# Reading a Nanobody Interface on Ribosomal Protein L30e

The target is 50S ribosomal protein L30e from Archaea.

Target sequence: MDEARALKVAVDTGKVIFGIRRTKMAANEKKARLLVVASNCPDVELKSFRGVKVHAFRGTNAELGAACGVPFSVSALAVLDPGESNILSL

Starting nanobody, the first reference, numbered sequentially: EVQLQESGGGLVQAGGSLRLSCAASGSLSDDYIMGWYRQAPGKQREVVAVISSRGNTRYVDSVKGRFTISRDNAKNTVYLQMNSLKPEDTAVYYCNVKELGRDGRNEWGKGTLVTVSS

Co-folded model of the target and the binder:
């Protein structure tokens, strides 16, 4: 299963937080079950974040935003609820 | 809490136009995405057009140049102007709002049927 489809389903049916700052907050508050980070994400702390699984998306923040169906680039996101997706299996 | 109310669906002949409306009741945060998704029989729900609270838009390629999303900030309402409709646009159209706050809130309308006959 490609990661883009898993993201689409998670965004459509689950709960996802977008953006570096919000992702860090969700991770620090132990709300996040998965972090997804774009290949060009500038934030070093998220790429090596401990305590939450981190998936490196195989694309830029523009491509990650497009995969999520949102009208902006996404450098990082947190999955709070996978919904009907298999995104936690990535 | 936010509730979404869709209107404007119906039956139209190919080449025709429809305008969908979606009103959000309740309070939205400063940051959100609102828009339209559609689901044809036997297919997965797909994004059609979305607009952020800052005015950024995204359209699926198949509707570019034919559909226009807009919003009325004062009424928390988004519109989808659908022109040059084709039979492949036939689907249930769902309004959606995603609040970009800490809870990842994601709300859907009940959907409105658009049927485009040849």
């Amino acid at each position: 299963m490609d990661e883009a489809r898993a993201l689409k389903v998670a965004v459509d049916t689950g709960k996802v937080i977008f953006g570096i700052r919000r992702t860090k907050m969700a991770a620090n508050e132990k709300k996040a079950r998965l972090l997804v980070v774009a290949s060009n994400c500038p934030d070093v702390e998220l790429k090596s974040f401990r305590g939450v699984k981190v998936h490196a998306f195989r694309g830029t923040n523009a491509e990650l935003g497009a995969a999520c169906g949102v009208p902006f680039s996404v450098s990082a996101l947190a999955v709070l609820d996978p919904g009907e997706s298999n995104i936690l299996s990535l | 809490e936010v509730q979404l109310q869709e209107s404007g669906g119906g039956l139209v002949q190919a080449g025709g136009s429809l305008r969908l409306s979606c009103a959000a009741s309740g309070s939205l945060s400063d940051d959100y995405i609102m828009g339209w998704y559609r689901q044809a029989p036997g297919k997965q729900r797909e994004v059609v057009a979305v607009i952020s609270s800052r005015g950024n838009t995204r359209y699926v390629d198949s509707v570019k140049g034919r559909f226009t999303i807009s919003r009325d900030n004062a009424k928390n309402t988004v519109y989808l102007q659908m022109n040059s409709l084709k039979p492949e646009d036939t689907a249930v159209y769902y309004c959606n709002v995603k609040e970009l706050g800490r809870d990842g809130r994601n709300e859907w309308g009940k959907g409105t049927l658009v049927t485009v006959s040849s």

Structures and binding changes alike come from a computational model that predicts interfaces and scores them; nothing here is measured.

## Leucine 100 to glutamate

Q: In CDR3, leucine 100 to glutamate swaps a nonpolar side chain for a negatively charged one. What happens to binding?

A: The mutation is predicted to diminish binding greatly, so the reference stays as it is. Leu100 packs against the target's Phe18 and Phe72, and its backbone hydrogen-bonds to the target's Arg22. With Glu100, the model finds no placement it trusts, so no new contacts can be read. A likely reason is that a charged group is poorly suited to a site between two phenylalanines.

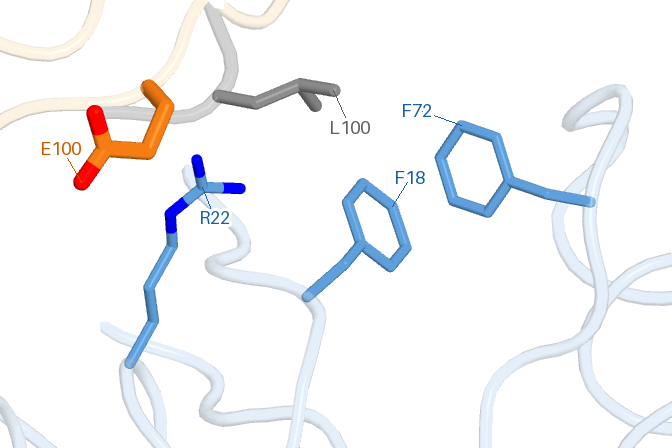
Leucine 100 (gray) to glutamate (orange), with the variant laid onto the earlier design's pose and the target's Phe18, Arg22 and Phe72 in blue. Each close-up shows one of several predicted models, with close polar atoms joined by dashes; a bond that most other predictions lack is treated as absent in the text.

## Glycine 104 to valine

Q: Glycine 104, also in CDR3, has no side chain beyond a hydrogen. What does a change to valine do?

A: The modelled interaction gets stronger, and the valine is carried forward into the reference. Gly104 only grazes the target's Lys15, Val16 and Ile17, whereas Val104 packs on Ile17. Elsewhere, the binder's Tyr37 now packs on the target's Asp12, while Leu100 loses its backbone hydrogen bond to Arg22 and Asp103 its salt bridge with the target's Lys31. The added nonpolar surface beside Ile17 probably outweighs those losses.

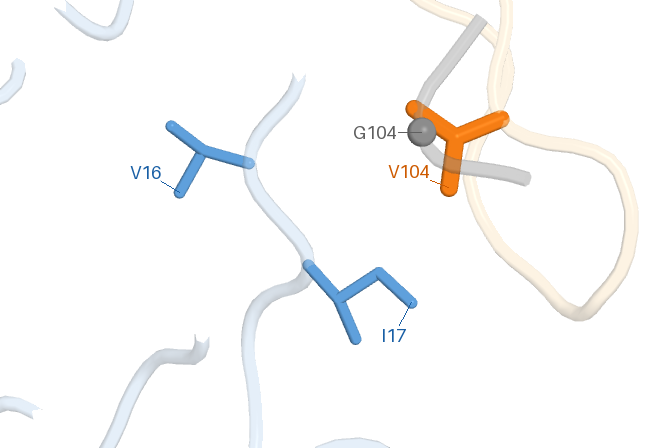
Glycine 104 to valine, with the target's Val16 and Ile17 drawn.

## Aspartate 103 to valine

Q: Next door, aspartate 103 to valine removes a negative charge. How does the variant compare?

A: It is predicted to bind more tightly than the reference and takes its place. Asp103 has no steady contact with the target by this stage; Val103 packs on the target's Lys15 and Ile17. The rest of the interface rearranges too. The binder's Lys98 forms a salt bridge with the target's Asp12, Gly101 gains a backbone hydrogen bond to Arg22, and Val104 pairs backbone to backbone with Val16. In exchange, Asp31 loses its salt bridge with Arg22, Arg45 its backbone hydrogen bond to the target's Lys8, and Arg58 its packing on Gly69. Nonpolar contact with Ile17 plausibly drives the gain.

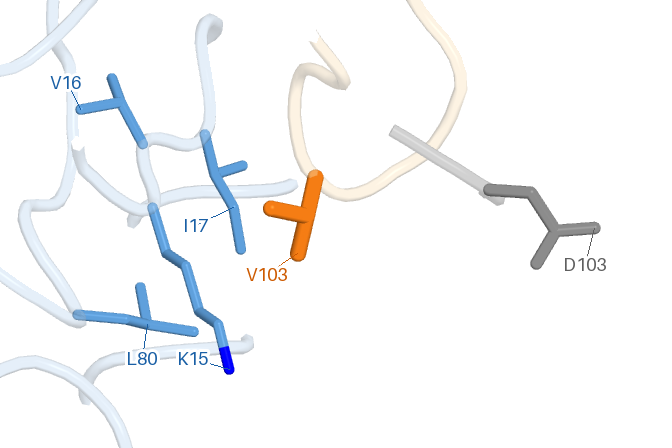
Aspartate 103 to valine, with the old binder laid onto the new pose and the target's Lys15, Val16, Ile17 and Leu80 drawn.

## Serine 52 to isoleucine, valine 104 to leucine

Q: Two mutations arrive together: serine 52 to isoleucine in CDR2 and valine 104 to leucine in CDR3. What is their joint effect?

A: Predicted binding drops sharply, and the reference is kept. Ser52 just brushes the target's Pro71, while Val104 pairs with the backbone of Val16 and packs on Phe18. The model settles on no reliable pose for the variant, so neither new side chain's contacts can be judged. Leucine's extra bulk at 104 may be a problem, but the pair cannot be separated.

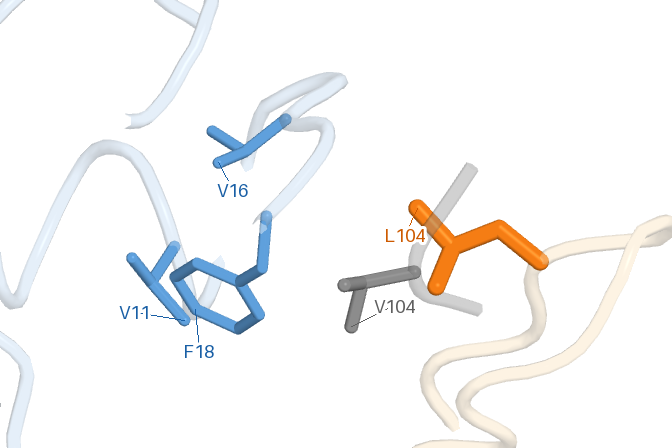
Valine 104 to leucine, with the variant laid onto the earlier design's pose and the target's Val11, Val16 and Phe18 drawn.

## Valine 103 to glutamine

Q: Valine 103 to glutamine puts a longer, polar side chain in CDR3. What follows?

A: The variant is predicted to bind more weakly, and the reference is unchanged. Val103 packs on the target's Lys15 and Ile17; Gln103 makes only slight contact with Ile17 and Leu80. A polar side chain probably gains little from these nonpolar neighbors.

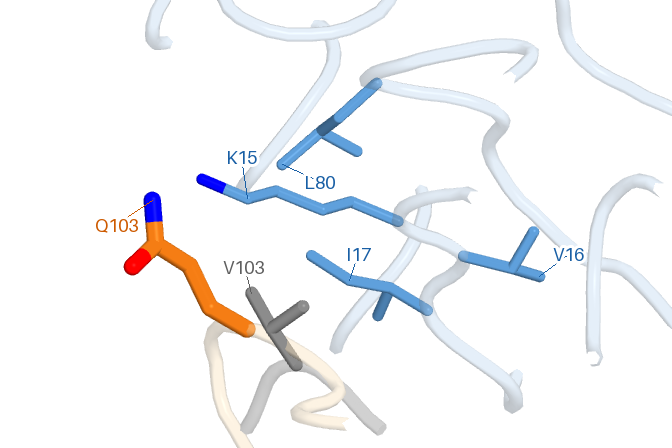
Valine 103 to glutamine, with the target's Lys15, Val16, Ile17 and Leu80 drawn.

## Valine 104 to alanine

Q: Valine 104 to alanine keeps the side chain nonpolar but trims it. Is the smaller residue enough?

A: The modelled interaction gets much weaker, and valine stays. Val104's backbone pairing with Val16 and its packing on Phe18 give way to packing on the target's Lys15. Lys98 loses its salt bridge with Asp12, Gly101 its bond to Arg22, and Val103 its packing on Lys15. Contacts from Asp31 to Arg22, Arg45 to Lys8 and Arg58 to Gly69 return, without rescuing the score. Alanine may simply be too small to hold this arrangement.

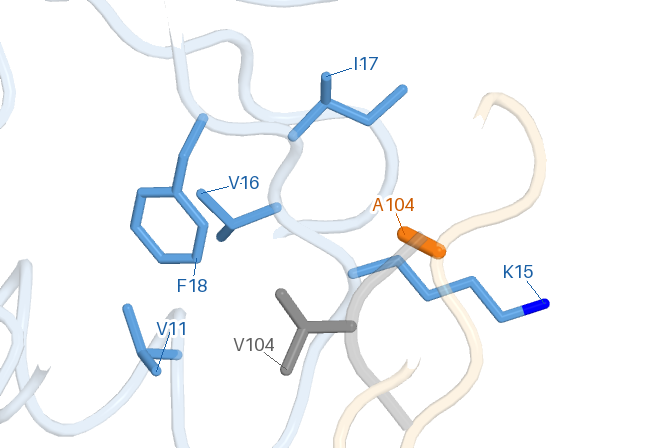
Valine 104 to alanine, with the target's Val11, Lys15, Val16, Ile17 and Phe18 drawn.

## Leucine 100 to histidine, arginine 102 to tryptophan

Q: Here leucine 100 to histidine and arginine 102 to tryptophan bring two rings into CDR3 at once. How does the variant fare?

A: It is predicted to bind far more weakly, so neither mutation is kept. Leu100 packs on Phe72, and His100 packs on both Phe18 and Phe72. Arg102 has a salt bridge with the target's Glu29 but lies near the like-charged Lys31; Trp102 packs on Met25 instead. The local contacts look reasonable, yet Lys98, Gly101 and Val103 lose theirs to Asp12, Arg22 and Lys15. That wider loss may explain the drop, though not which mutation causes it.

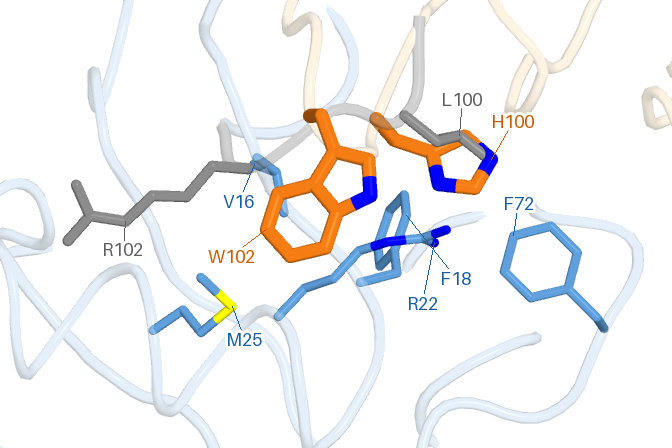
Leucine 100 to histidine and arginine 102 to tryptophan, with the old binder laid onto the new pose and the target's Val16, Phe18, Arg22, Met25 and Phe72 drawn.

## Arginine 102 to phenylalanine, arginine 105 to glutamate

Q: Arginine 102 to phenylalanine comes paired with arginine 105 to glutamate, both in CDR3. Where does this pair lead?

A: The pair is predicted to boost binding, and both mutations enter the reference. Arg102 gives up its salt bridge with Glu29 and its uneasy closeness to Lys31; Phe102 packs on the target's Ile17, Arg22 and Met25. Position 105 has no steady target contact before or after. The new packing suggests that phenylalanine helps, but glutamate's share remains unknown.

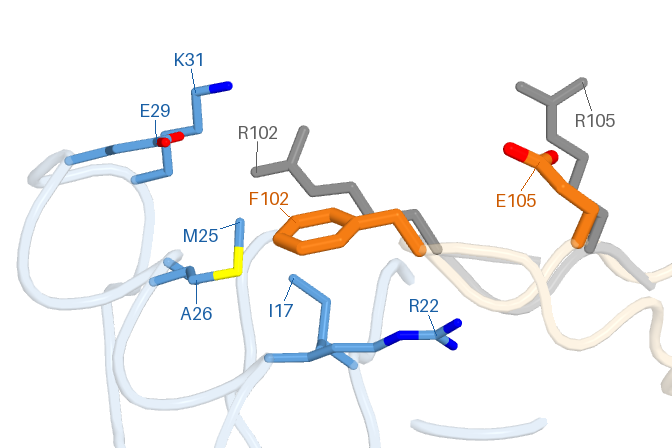
Arginine 102 to phenylalanine and arginine 105 to glutamate, with the target's Ile17, Arg22, Met25, Ala26, Glu29 and Lys31 drawn.

## Aspartate 30 to serine

Q: In CDR1, aspartate 30 to serine removes a charge. Does binding respond?

A: Predicted binding is essentially unchanged, and the reference keeps its aspartate. Neither Asp30 nor Ser30 has a steady contact with the target, which fits the flat result.

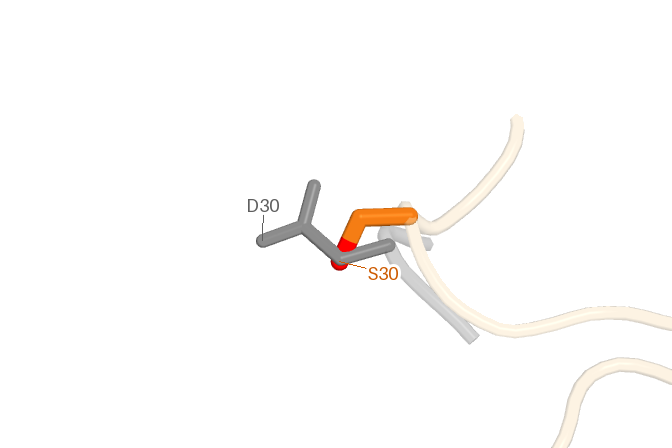
Aspartate 30 to serine, with no target residue close enough to be drawn.

## Valine 104 to tyrosine

Q: Valine 104 to tyrosine installs a large aromatic ring. What becomes of the interface?

A: The mutation is predicted to diminish binding severely, and valine remains. Tyr104 packs on Lys15 and Val16, but the backbone pairing with Val16 and the packing on Phe18 are gone. Gln44 no longer packs on the target's Arg5, Gly101 loses Arg22, and Val103 loses Lys15; a regained salt bridge between Asp31 and Arg22 does not compensate. The ring is probably too large for the space valine occupies.

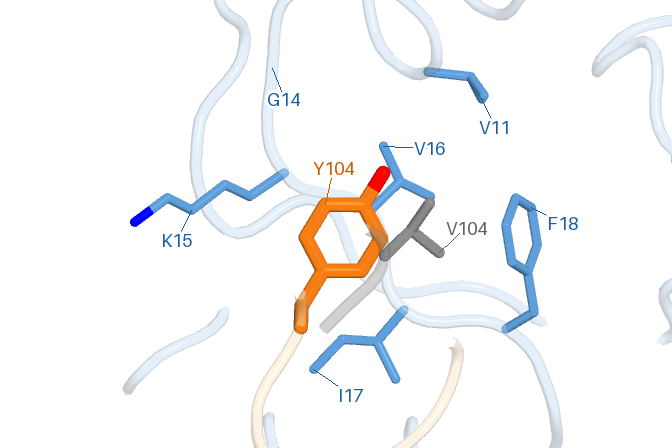
Valine 104 to tyrosine, with the target's Val11, Gly14, Lys15, Val16, Ile17 and Phe18 drawn.

## Isoleucine 33 to proline

Q: Isoleucine 33 to proline places a rigid ring in CDR1. What is the consequence?

A: The modelled interaction becomes far weaker, and the reference holds. Ile33 packs on the target's Val70, Pro71 and Phe72, but the model offers no dependable pose with Pro33. Proline restricts the backbone, which may disturb the loop as well as cost the isoleucine's packing.

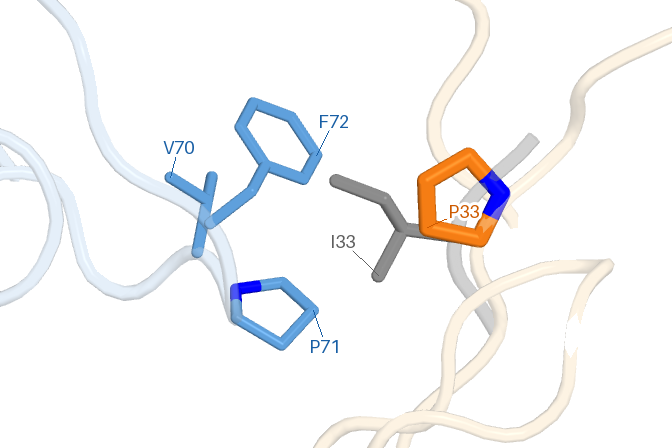
Isoleucine 33 to proline, with the variant laid onto the earlier design's pose and the target's Val70, Pro71 and Phe72 drawn.

## Threonine 57 to arginine

Q: Threonine 57 to arginine adds length and positive charge in CDR2. Does it matter?

A: Hardly: the variant is predicted to bind about as well as the reference, which is retained. Thr57 and Arg57 each make only marginal contact with Pro71, so the longer side chain seems to find nothing new to hold.

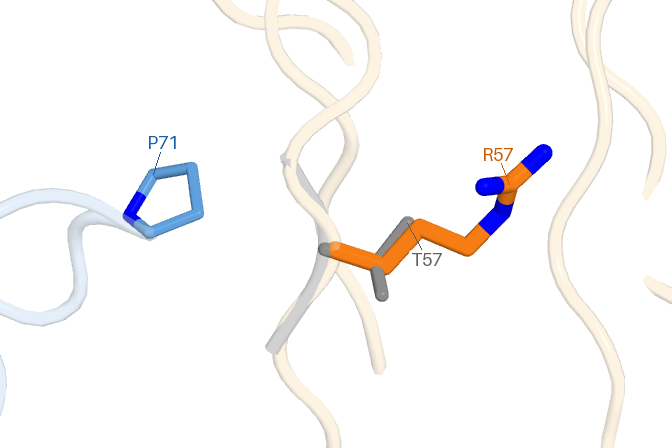
Threonine 57 to arginine, with the target's Pro71 drawn.

## Serine 52 to arginine, valine 104 to methionine

Q: Serine 52 to arginine in CDR2 is combined with valine 104 to methionine in CDR3. What does the combination do?

A: It is predicted to bind much more weakly, and is not carried forward. Yet Arg52 packs on Phe72, where Ser52 only skims Pro71, and Met104 keeps both the Val16 backbone pairing and the Phe18 packing while adding Val11. These contacts do not explain the loss. Methionine's greater length may strain the fit, but arginine 52 could equally be responsible.

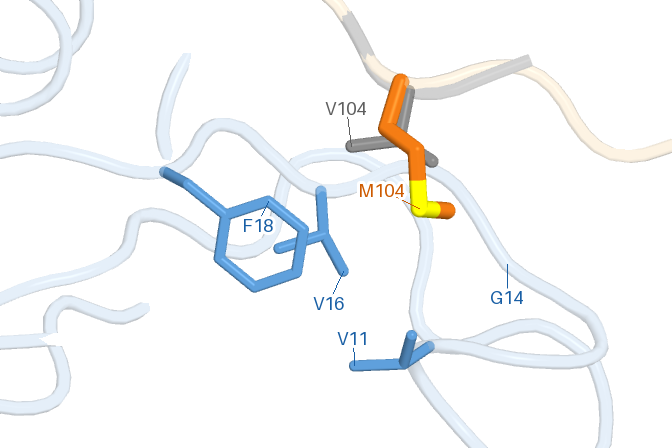
Valine 104 to methionine, with the target's Val11, Gly14, Val16 and Phe18 drawn.

## Valine 50 to threonine, leucine 100 to valine

Q: Valine 50 to threonine in CDR2 and leucine 100 to valine in CDR3 are both modest in size. Is their joint effect modest too?

A: No, binding is predicted to fall steeply, and the reference stands. Val50 loses its packing on Pro71, and position 100 loses Phe18, Phe72 and the backbone bond to Arg22. The whole pose shifts, stripping Ile33 of Val70, Pro71 and Phe72. Phe102 gains backbone pairing with Phe18 and packing on Phe72, and Val104 packs on Val11, but this is not enough. Reduced nonpolar contact is a likely cause, with the blame shared between two untangled mutations.

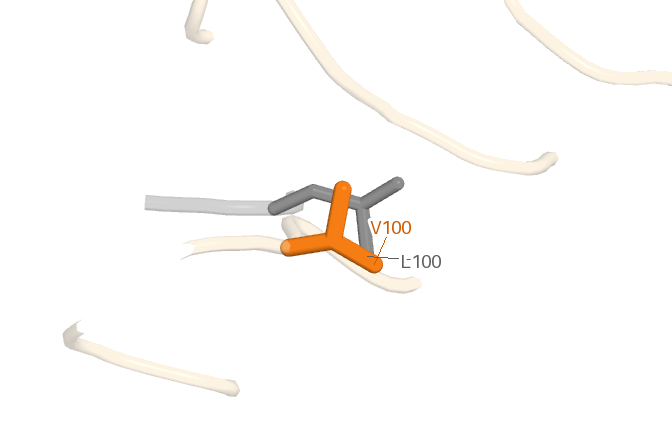
Leucine 100 to valine, with the old binder laid onto the new pose and no target residue close enough to be drawn.

## Valine 104 to alanine, beside Phe102 and Glu105

Q: Valine 104 to alanine returns, now with Phe102 and Glu105 in the reference. Does the new setting change the answer?

A: The variant is still predicted to bind more weakly, though the drop is smaller than before, and valine stays. This time Ala104 keeps the backbone pairing with Val16 and the packing on Phe18, and Glu105 gains a salt bridge with Lys15. The listed contacts therefore don't account for the loss; alanine's smaller nonpolar surface may.

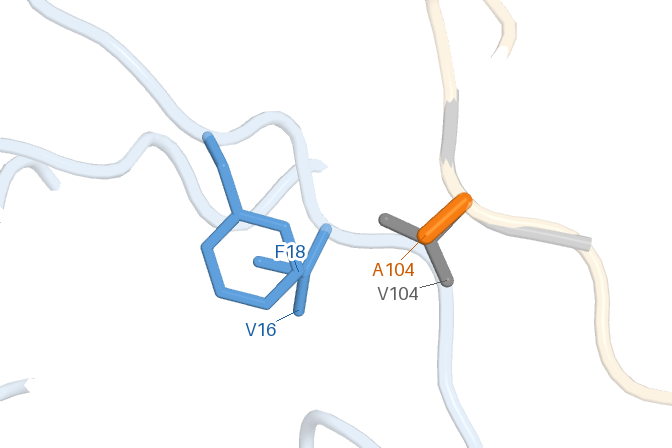
Valine 104 to alanine in the updated reference, with the target's Val16 and Phe18 drawn.

## Arginine 58 to glutamate

Q: Arginine 58 to glutamate reverses a charge in CDR2. What does the model predict?

A: A large loss of binding, leaving the reference in place. Arg58 packs on the target's Ala66 and Pro71; with Glu58, no pose is convincing. Glutamate is shorter and oppositely charged, so it probably cannot replace the arginine's long reach over these nonpolar residues.

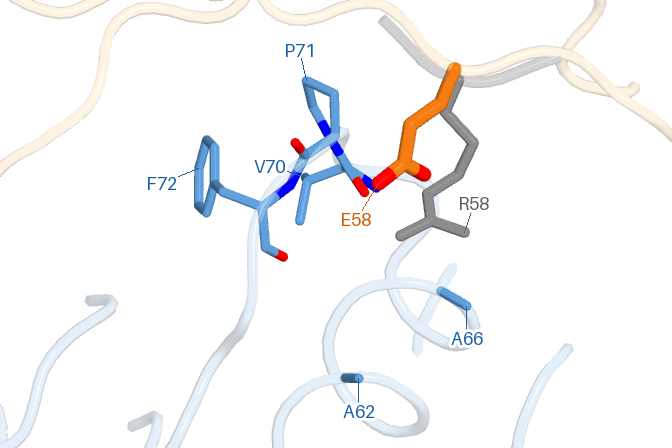
Arginine 58 to glutamate, with the variant laid onto the earlier design's pose and the target's Ala62, Ala66, Val70, Pro71 and Phe72 drawn.

## Valine 103 to aspartate

Q: Valine 103 to aspartate brings back the original residue, now in a changed CDR3. Does it suit the new surroundings?

A: The modelled interaction gets weaker, and valine is kept. Asp103 still packs on Lys15 and Ile17, and even adds a salt bridge with Lys15, while Arg45 gains a backbone hydrogen bond to the target's Arg5. The contacts alone would not predict a loss. Perhaps placing a charge beside Ile17 costs more than the salt bridge returns.

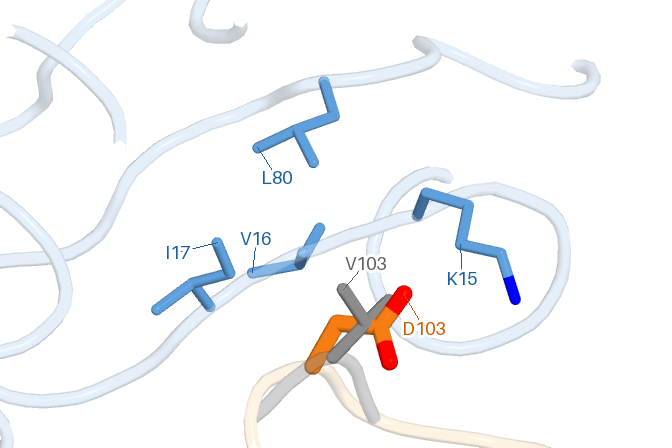
Valine 103 to aspartate, with the target's Lys15, Val16, Ile17 and Leu80 drawn.

## Glycine 101 to glutamine

Q: Glycine 101 to glutamine gives this CDR3 position a polar side chain. What changes?

A: Almost nothing: predicted binding stays level, and glycine remains in the reference. The hydrogen bond to Arg22 comes from the binder's backbone at 101, and it persists with glutamine, which fits the neutral result.

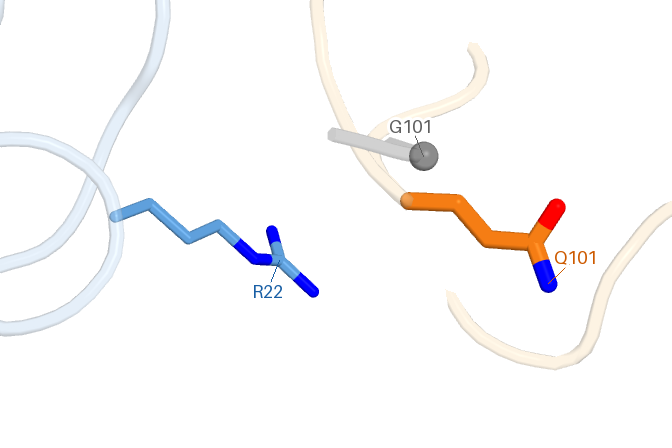
Glycine 101 to glutamine, with the target's Arg22 drawn.

## The best design

The overall best is the reference carrying Phe102, Val103, Val104 and Glu105. It is predicted to bind far more tightly than the starting nanobody, through an interface the model places with confidence.

Best design: EVQLQESGGGLVQAGGSLRLSCAASGSLSDDYIMGWYRQAPGKQREVVAVISSRGNTRYVDSVKGRFTISRDNAKNTVYLQMNSLKPEDTAVYYCNVKELGFVVENEWGKGTLVTVSS

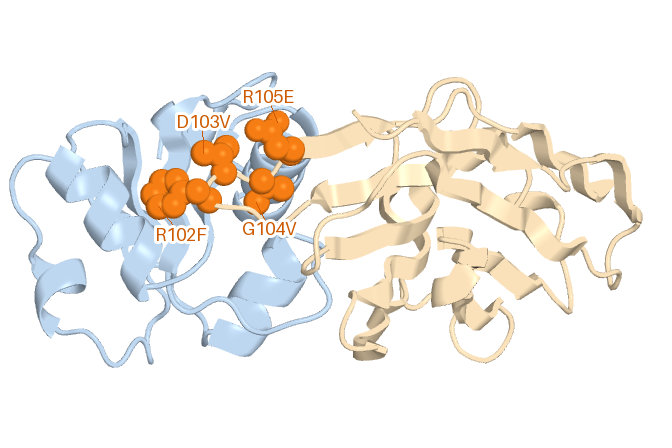
The whole complex, with the target in pale blue, the binder in pale orange and the side chains that differ from the start as orange spheres.

## What this target wants from a binder

The predictions favor a nonpolar CDR3 against the target's Ile17 and Phe18. Position 104 does best with valine: glycine and alanine score lower, as does tyrosine, while leucine and methionine fail only in company with changes at 52. Position 103 also favors valine over aspartate or glutamine, even when aspartate gains a salt bridge.

Leucine suits position 100, between Phe18 and Phe72. Glutamate there is predicted to be very harmful; histidine and valine also look poor, but each was paired with another mutation. At 102, phenylalanine looks promising, with the credit shared with Glu105. Position 101 serves through its backbone and tolerates glutamine.

Around Pro71, the predictions favor keeping Ile33 and Arg58, and avoiding proline at 33 or a negative charge at 58. Val50 probably belongs here too, though its replacement was never tested alone. Positions 30 and 57 offer little leverage. Tyr37, Gln44, Lys98, Asn106 and Trp108 also touch the target in the best design, but without mutations of their own, their importance remains an open question.